The surface covered by the binder ran along a charged helix and across the neighbouring loops, where exposed hydrophobic side chains lay beside polar ones. It belonged to the SH3 domain-binding glutamic acid-rich-like protein from Percomorphaceae, and the binder was an antibody Fv.

Target: MPVKVFYTSVSGSTEIKKRQQKILDVLSSKKVEFEAIDISQDSKIKDEMREMANDAMALPPQICNGNEHCGNYEAFLEAVENEQLEAFLKLKKE

Starting design: VH: QVQLVQSGAEVKKPGASVKVSCKASGYSFTKGNMNWMRQAPGQGLEWMGWINPKSRGTTYADKFQGRVTFTLDTSISTAYMELSRLRSDDTAVYYCARATRDRGAFISGAIWGQGTLVTVSS VL: DVVMTQSPLSLPVTLGQPASISCRSSQSLSISELFVFLHWYLQKPGQSPQLLIYEGSNRFSGVPDRFSGSGSGTDFTLKISRVEAEDVGVYYCMQYLDGTVTFGQGTKLEIK

Nothing was measured experimentally: all structures and binding outcomes were computational predictions. Numbering ran sequentially along each chain, not by an antibody scheme. Each trial altered the best design so far, called the incumbent.

## Trial 1: light-chain Ile31Tyr

Light-chain Ile31, in CDR-L1, lay against target Ile16 and Leu59 and shared a backbone hydrogen bond with target Gly12. Grafting Ile31Tyr onto the starting design left its predicted grip about the same, and the substitution was set aside. Tyrosine kept the Gly12 and Ile16 contacts but exchanged Leu59 for target Ser13, apparently an even trade.

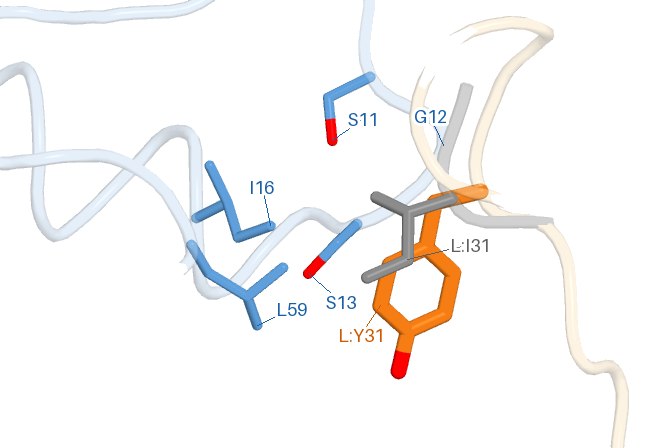
Light-chain Ile31Tyr near target Gly12, Ser13, Ile16 and Leu59, with the old side chain gray, the new one orange and target residues blue. Dashes in these pictures mark polar contacts in a single prediction; a bond that most other predictions lack is treated as absent in the text.

## Trial 2: light-chain Glu55Asp

Light-chain Glu55, in CDR-L2, formed salt bridges with target Lys46 and Arg50 but sat near the like-charged Asp47. Glu55Asp was predicted to render the binder more potent, and this variant became the incumbent. Aspartate bridged to Lys46, while light-chain Tyr96 gained a hydrogen bond to Arg50 and the heavy-chain Phe106 backbone gained one to Asp47. The shorter acid probably eased repulsion from Asp47.

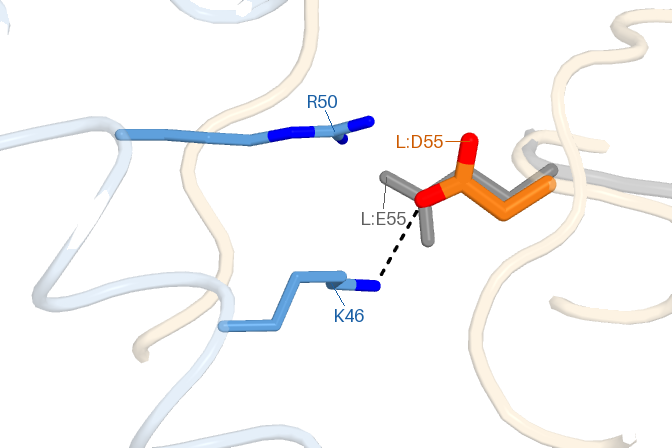
Light-chain Glu55Asp beside target Lys46 and Arg50.

## Trial 3: heavy-chain Asn35Ser and Phe106Met

Heavy-chain Asn35, in CDR-H1, grazed target Met57, while Phe106, in CDR-H3, rested on target Arg50, Glu51 and Ala56. When Asn35Ser and Phe106Met were introduced, the modelled complex was weaker. Serine made no lasting contact, and methionine lost both the Arg50 packing and the backbone bond to target Asp47. The missing ring was a plausible cause, though this trial could not separate the substitutions.

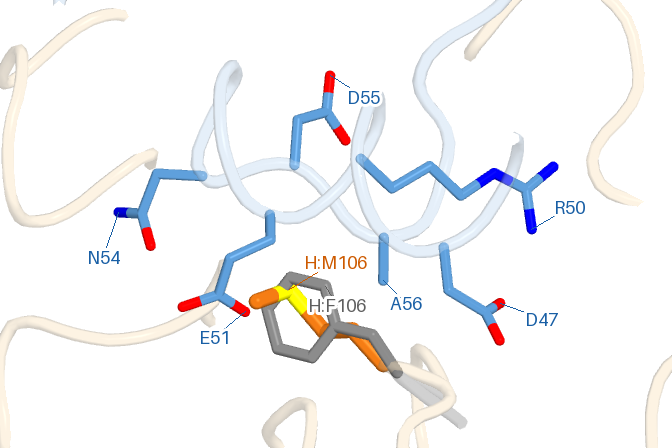
Heavy-chain Phe106Met near target Asp47, Arg50, Glu51 and Ala56.

## Trial 4: heavy-chain Asn33Asp and Phe106Trp

Heavy-chain Asn33, in CDR-H1, hydrogen-bonded to target Asp55, and Phe106 lay on the helix. The variant with Asn33Asp and Phe106Trp was computed to be a roughly equivalent binder and was not kept. Tryptophan retained the backbone bond to target Asp47 but left Arg50. The new aspartate bonded to the backbone of target Ala56 while placing like charge near Asp55, so gains and costs may have cancelled.

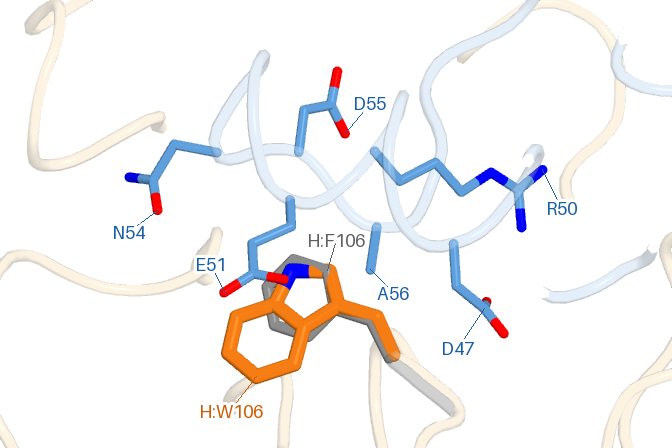
Heavy-chain Phe106Trp near target Asp47, Arg50, Glu51 and Ala56.

## Trial 5: heavy-chain Phe106Met

The heavy-chain ring covering target Arg50, Glu51 and Ala56 was now replaced alone. Variant Phe106Met showed a loss in predicted affinity. Methionine reached only Ala56, and the backbone bond to target Asp47 disappeared. A flexible chain seemed a poor stand-in for a flat ring, which could also account for trial 3.

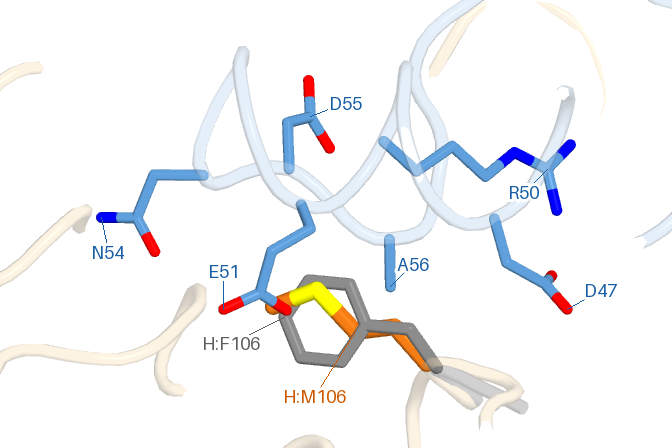
Heavy-chain Phe106Met beside target Asp47, Arg50, Glu51 and Ala56.

## Trial 6: heavy-chain Lys54His and Ile107Phe

Heavy-chain Lys54, in CDR-H2, leaned on target Asn54, and Ile107, in CDR-H3, brushed target Ala56. With Lys54His and Ile107Phe, the predicted hold was far looser. The binder could not be placed reliably, so no contacts were available to explain the loss or assign it to either substitution.

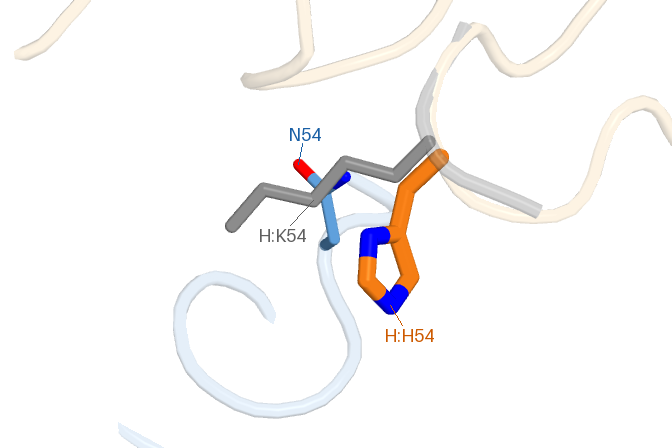
Heavy-chain Lys54His beside target Asn54.

## Trial 7: heavy-chain Ser108Arg

Heavy-chain Ser108, in CDR-H3, sat against target Ala56 and Met57. Grafting Ser108Arg onto the incumbent greatly loosened its predicted grip. No trustworthy bound arrangement emerged. Arginine was probably too large for the space and may also have brought positive charge close to target Arg50.

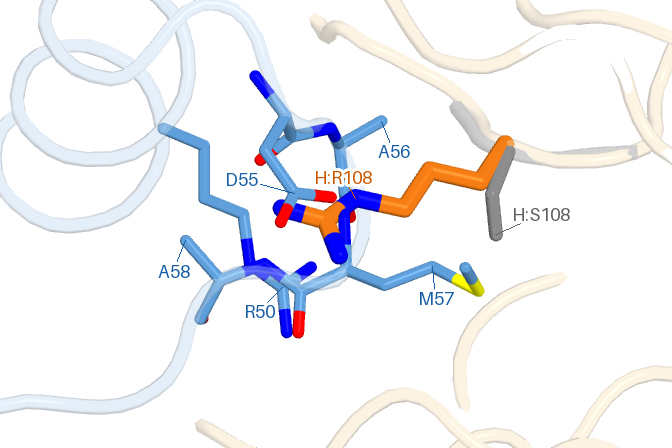
Heavy-chain Ser108Arg, laid onto the earlier design's pose, near target Arg50, Ala56 and Met57.

## Trial 8: heavy-chain Thr100Lys and light-chain Gly56Ala

Neither heavy-chain Thr100, in CDR-H3, nor light-chain Gly56, in CDR-L2, touched the target consistently. Thr100Lys with Gly56Ala was predicted to leave the binder about equally potent, and the incumbent stayed. Some contacts shifted elsewhere, but neither new side chain engaged the target, which likely explained the indifference.

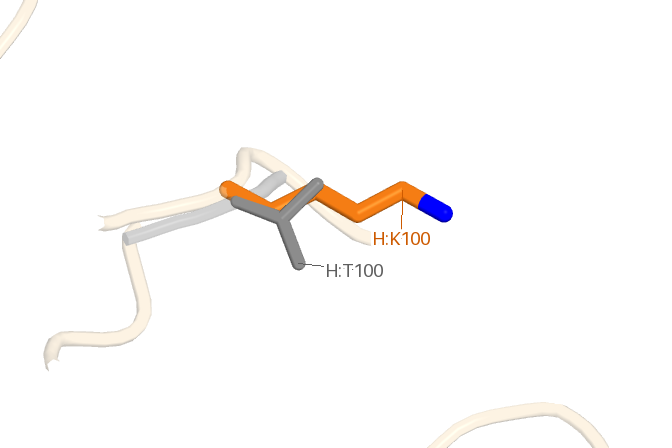
Heavy-chain Thr100Lys, with no target residue close enough to draw.

## Trial 9: heavy-chain Lys31Ser and light-chain Phe37Leu

Heavy-chain Lys31, in CDR-H1, had initially paired with target Glu51 but now only skimmed target Asn54. Light-chain Phe37, in CDR-L1, lay against target Leu59. When Lys31Ser and Phe37Leu were introduced, the modelled complex was tighter, and both were carried forward. Serine still skimmed Asn54 and leucine still met Leu59, so the contacts explained neither the gain nor which substitution supplied it.

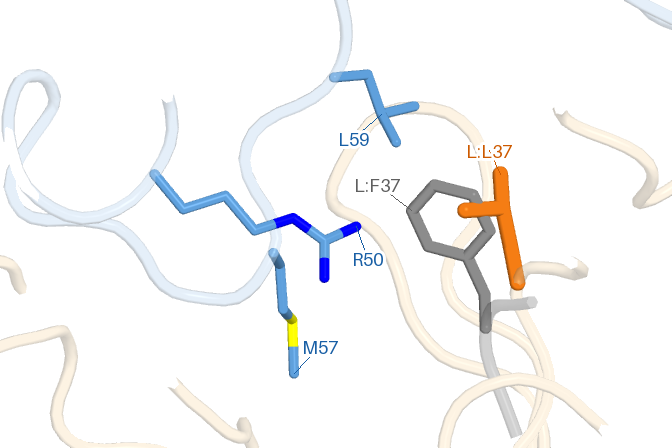
Light-chain Phe37Leu near target Arg50, Met57 and Leu59.

## Trial 10: light-chain Tyr96Ile

Light-chain Tyr96, in CDR-L3, hydrogen-bonded to target Arg50 and pressed against both Arg50 and Met57. The Tyr96Ile variant, set against the incumbent, was predicted to be a far weaker binder. Its position on the target was uncertain. Isoleucine lacked both the hydroxyl and the ring, and probably could not serve a polar and a hydrophobic neighbour at once.

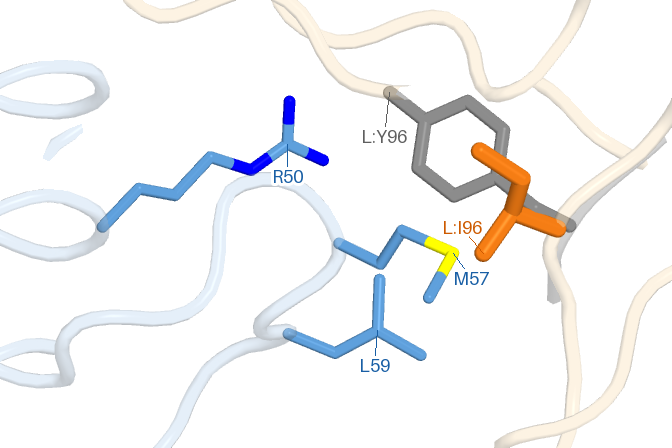
Light-chain Tyr96Ile near target Arg50, Met57 and Leu59.

## Trial 11: heavy-chain Phe106Leu

Heavy-chain Phe106 still spanned target Arg50, Glu51 and Ala56, its backbone bonded to Asp47. Variant Phe106Leu showed a loss in computed affinity. Like methionine in trial 5, leucine kept only Ala56, suggesting that hydrophobicity alone was insufficient here.

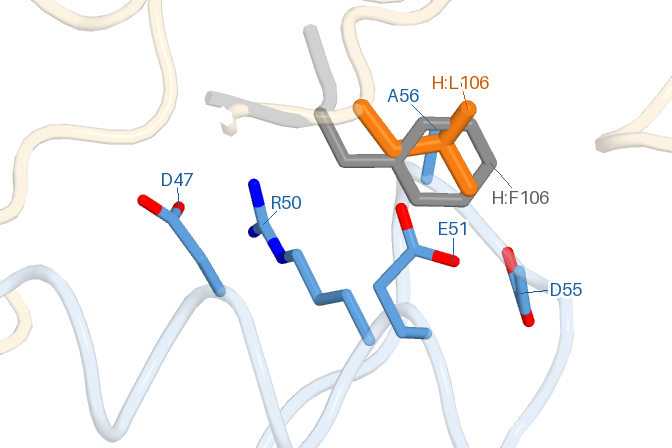
Heavy-chain Phe106Leu near target Asp47, Arg50, Glu51 and Ala56.

## Trial 12: heavy-chain Arg101His and Phe106Asn

Heavy-chain Arg101, in CDR-H3, formed a salt bridge with target Glu51, which Phe106 also touched. With Arg101His and Phe106Asn, the expected hold was much looser. Both new residues hydrogen-bonded to Glu51, but the salt bridge was gone, as were the contacts of position 106 with target Asp47 and Arg50. Hydrogen bonds apparently could not repay the combined loss of charge and ring.

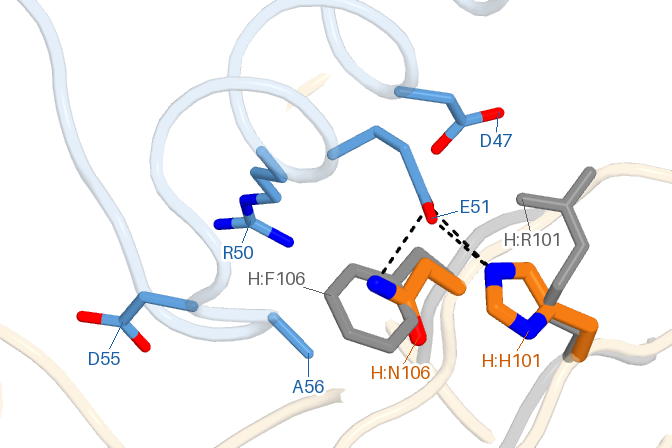
Heavy-chain Arg101His and Phe106Asn near target Asp47, Arg50, Glu51 and Ala56.

## Trial 13: heavy-chain Phe106Tyr

This substitution added a hydroxyl to the heavy-chain ring lying on target Arg50, Glu51 and Ala56. Grafting Phe106Tyr onto the incumbent left its predicted grip essentially unchanged, so phenylalanine stayed. Tyrosine preserved the old contacts and added packing against target Asp47. The ring seemed to matter, and the hydroxyl was merely tolerated.

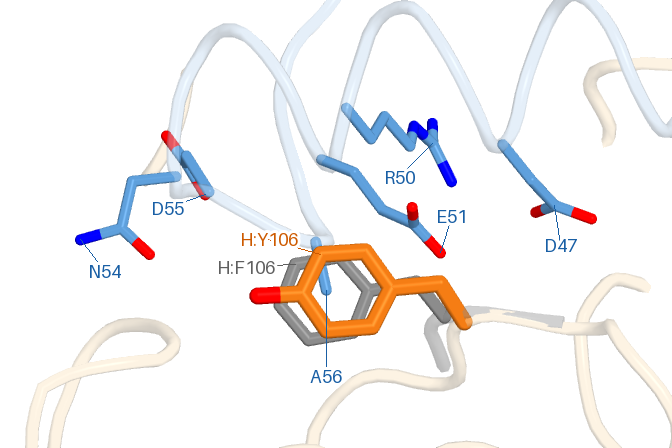
Heavy-chain Phe106Tyr near target Asp47, Arg50, Glu51 and Ala56.

## Trial 14: light-chain Asp55Lys

In this incumbent, light-chain Asp55 bridged to both target Lys46 and Arg50. Asp55Lys was predicted to render the binder far less potent. No dependable model of the complex resulted, but reversing the charge presumably turned attraction to those basic residues into repulsion.

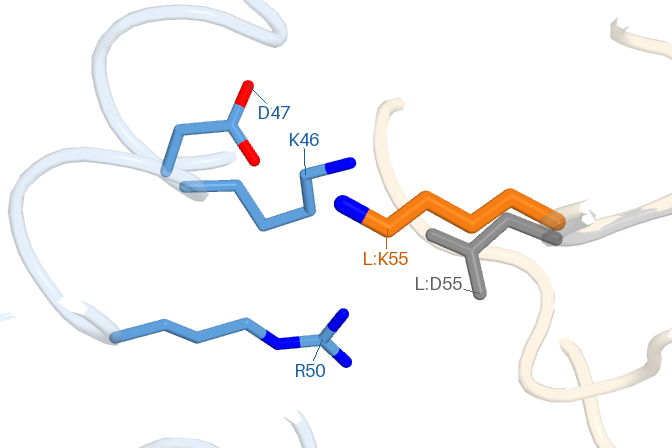
Light-chain Asp55Lys, laid onto the earlier design's pose, near target Lys46, Asp47 and Arg50.

## Trial 15: heavy-chain Asn35Leu and Phe106Trp

Heavy-chain Asn35 scarcely reached target Met57, while Phe106 covered the helix. When Asn35Leu and Phe106Trp were introduced, the computed complex was weaker. Leucine settled against Met57 and tryptophan against target Arg50, Glu51, Asn54 and Ala56, yet the backbone bond to Asp47 was lost. The added bulk may have displaced CDR-H3, although tryptophan had been tolerated with a different partner in trial 4.

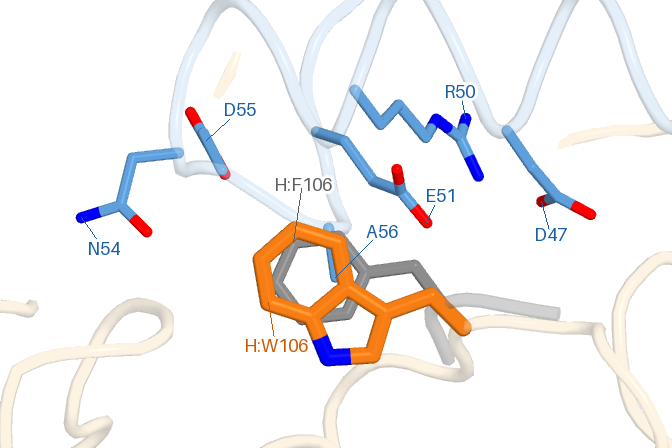
Heavy-chain Phe106Trp near target Asp47, Arg50, Glu51, Asn54 and Ala56.

## Trial 16: heavy-chain Pro53Leu

Heavy-chain Pro53, in CDR-H2, had no persistent contact with the target. The Pro53Leu variant was predicted to be a stronger binder and became the incumbent. Leucine also stayed off the target, and heavy-chain Lys54 drew back from target Asn54. The contacts did not explain the gain; removing proline may have let the loop relax.

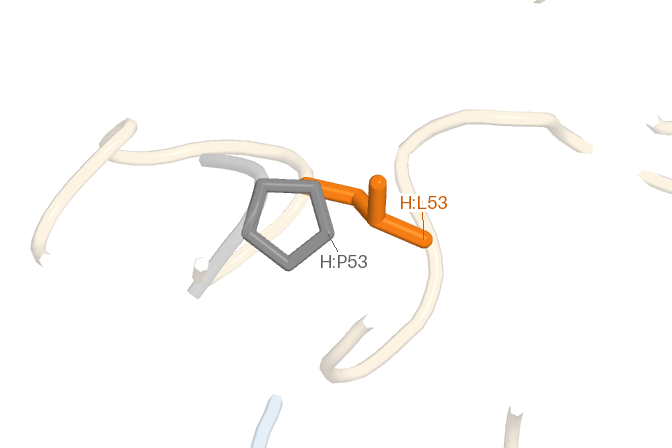
Heavy-chain Pro53Leu, with no target residue close enough to draw.

## Trial 17: light-chain Phe35Tyr

Light-chain Phe35, in CDR-L1, rested on target Ile39 and Lys46. Variant Phe35Tyr showed no clear change in predicted affinity and was not adopted. Tyrosine kept those contacts and hydrogen-bonded to target Arg50 and the Ala58 backbone, while light-chain Tyr96 lost its packing against Arg50. That loss, or the cost of stripping water from the hydroxyl, may have offset the new bonds.

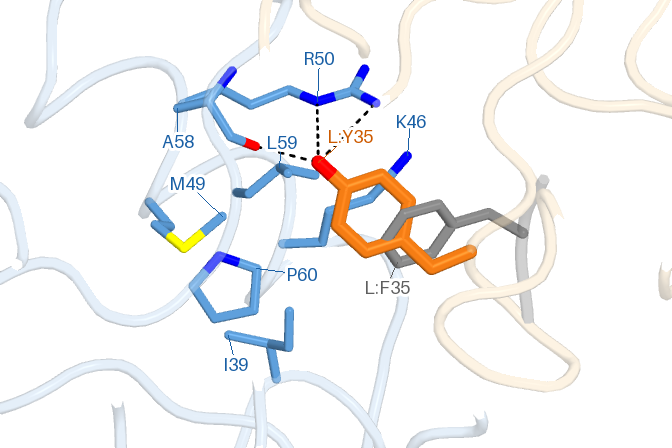
Light-chain Phe35Tyr near target Ile39, Lys46, Arg50 and Ala58.

## Trial 18: heavy-chain Lys54Arg and light-chain Asp55Ser

Heavy-chain Lys54 lightly touched target Asn54, and light-chain Asp55 paired with target Lys46 and Arg50. With Lys54Arg and Asp55Ser, the predicted hold was far looser. The binding geometry was unresolved. Loss of the acid was the likelier cause, in keeping with trial 14, but neither substitution was tested alone.

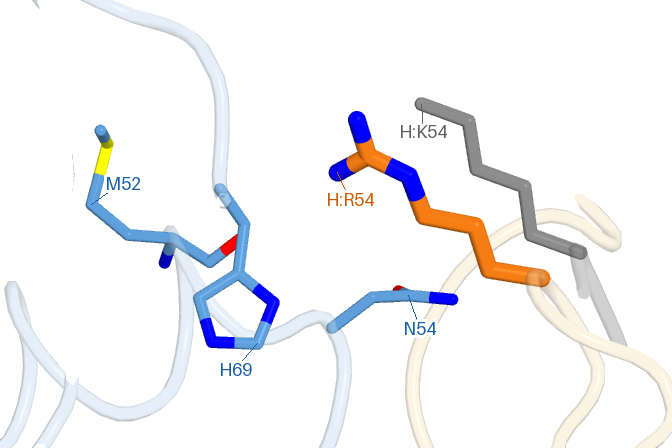
Heavy-chain Lys54Arg, laid onto the earlier design's pose, near target Met52, Asn54 and His69.

## The resulting design and the target's preferences

The best design came from trial 16 and was predicted to bind far better than the start. It carried heavy-chain Lys31Ser and Pro53Leu with light-chain Phe37Leu and Glu55Asp.

Final design: VH: QVQLVQSGAEVKKPGASVKVSCKASGYSFTSGNMNWMRQAPGQGLEWMGWINLKSRGTTYADKFQGRVTFTLDTSISTAYMELSRLRSDDTAVYYCARATRDRGAFISGAIWGQGTLVTVSS VL: DVVMTQSPLSLPVTLGQPASISCRSSQSLSISELFVLLHWYLQKPGQSPQLLIYDGSNRFSGVPDRFSGSGSGTDFTLKISRVEAEDVGVYYCMQYLDGTVTFGQGTKLEIK

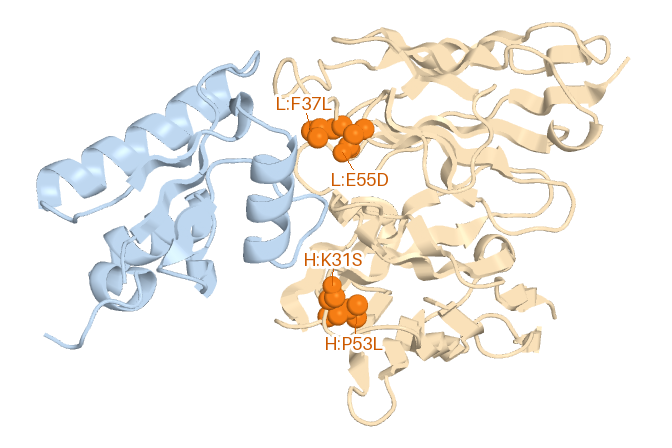
The whole final complex, with the target pale blue, the binder pale orange and side chains that differ from the start as orange spheres.

Along the target's helix, the predictions favored a short acid at light-chain 55 facing Lys46 and Arg50, and a tyrosine at light-chain 96 linking Arg50 with Met57. At heavy-chain 106 they favored phenylalanine or tyrosine, with the backbone bond to target Asp47 intact. Heavy-chain Arg101 supplied the countercharge to target Glu51, though its contribution was never isolated.

Over the loops, the favored design kept a small serine at heavy-chain 108 against target Ala56 and Met57, and polar groups from heavy-chain 30, 32, 33 and 52 around target Asn54 and Asp55. Hydrophobic or aromatic side chains at light-chain 31, 35 and 37 covered target Ile39, Leu59 and Pro60. Leucine was preferred to proline at heavy-chain 53, despite making no steady contact.

The predictions argued against reversing, and probably against removing, the charge at light-chain 55. They also disfavored losing the ring at light-chain 96 or heavy-chain 106, and placing a large basic residue at heavy-chain 108. Extra contacts alone did not ensure better predicted binding.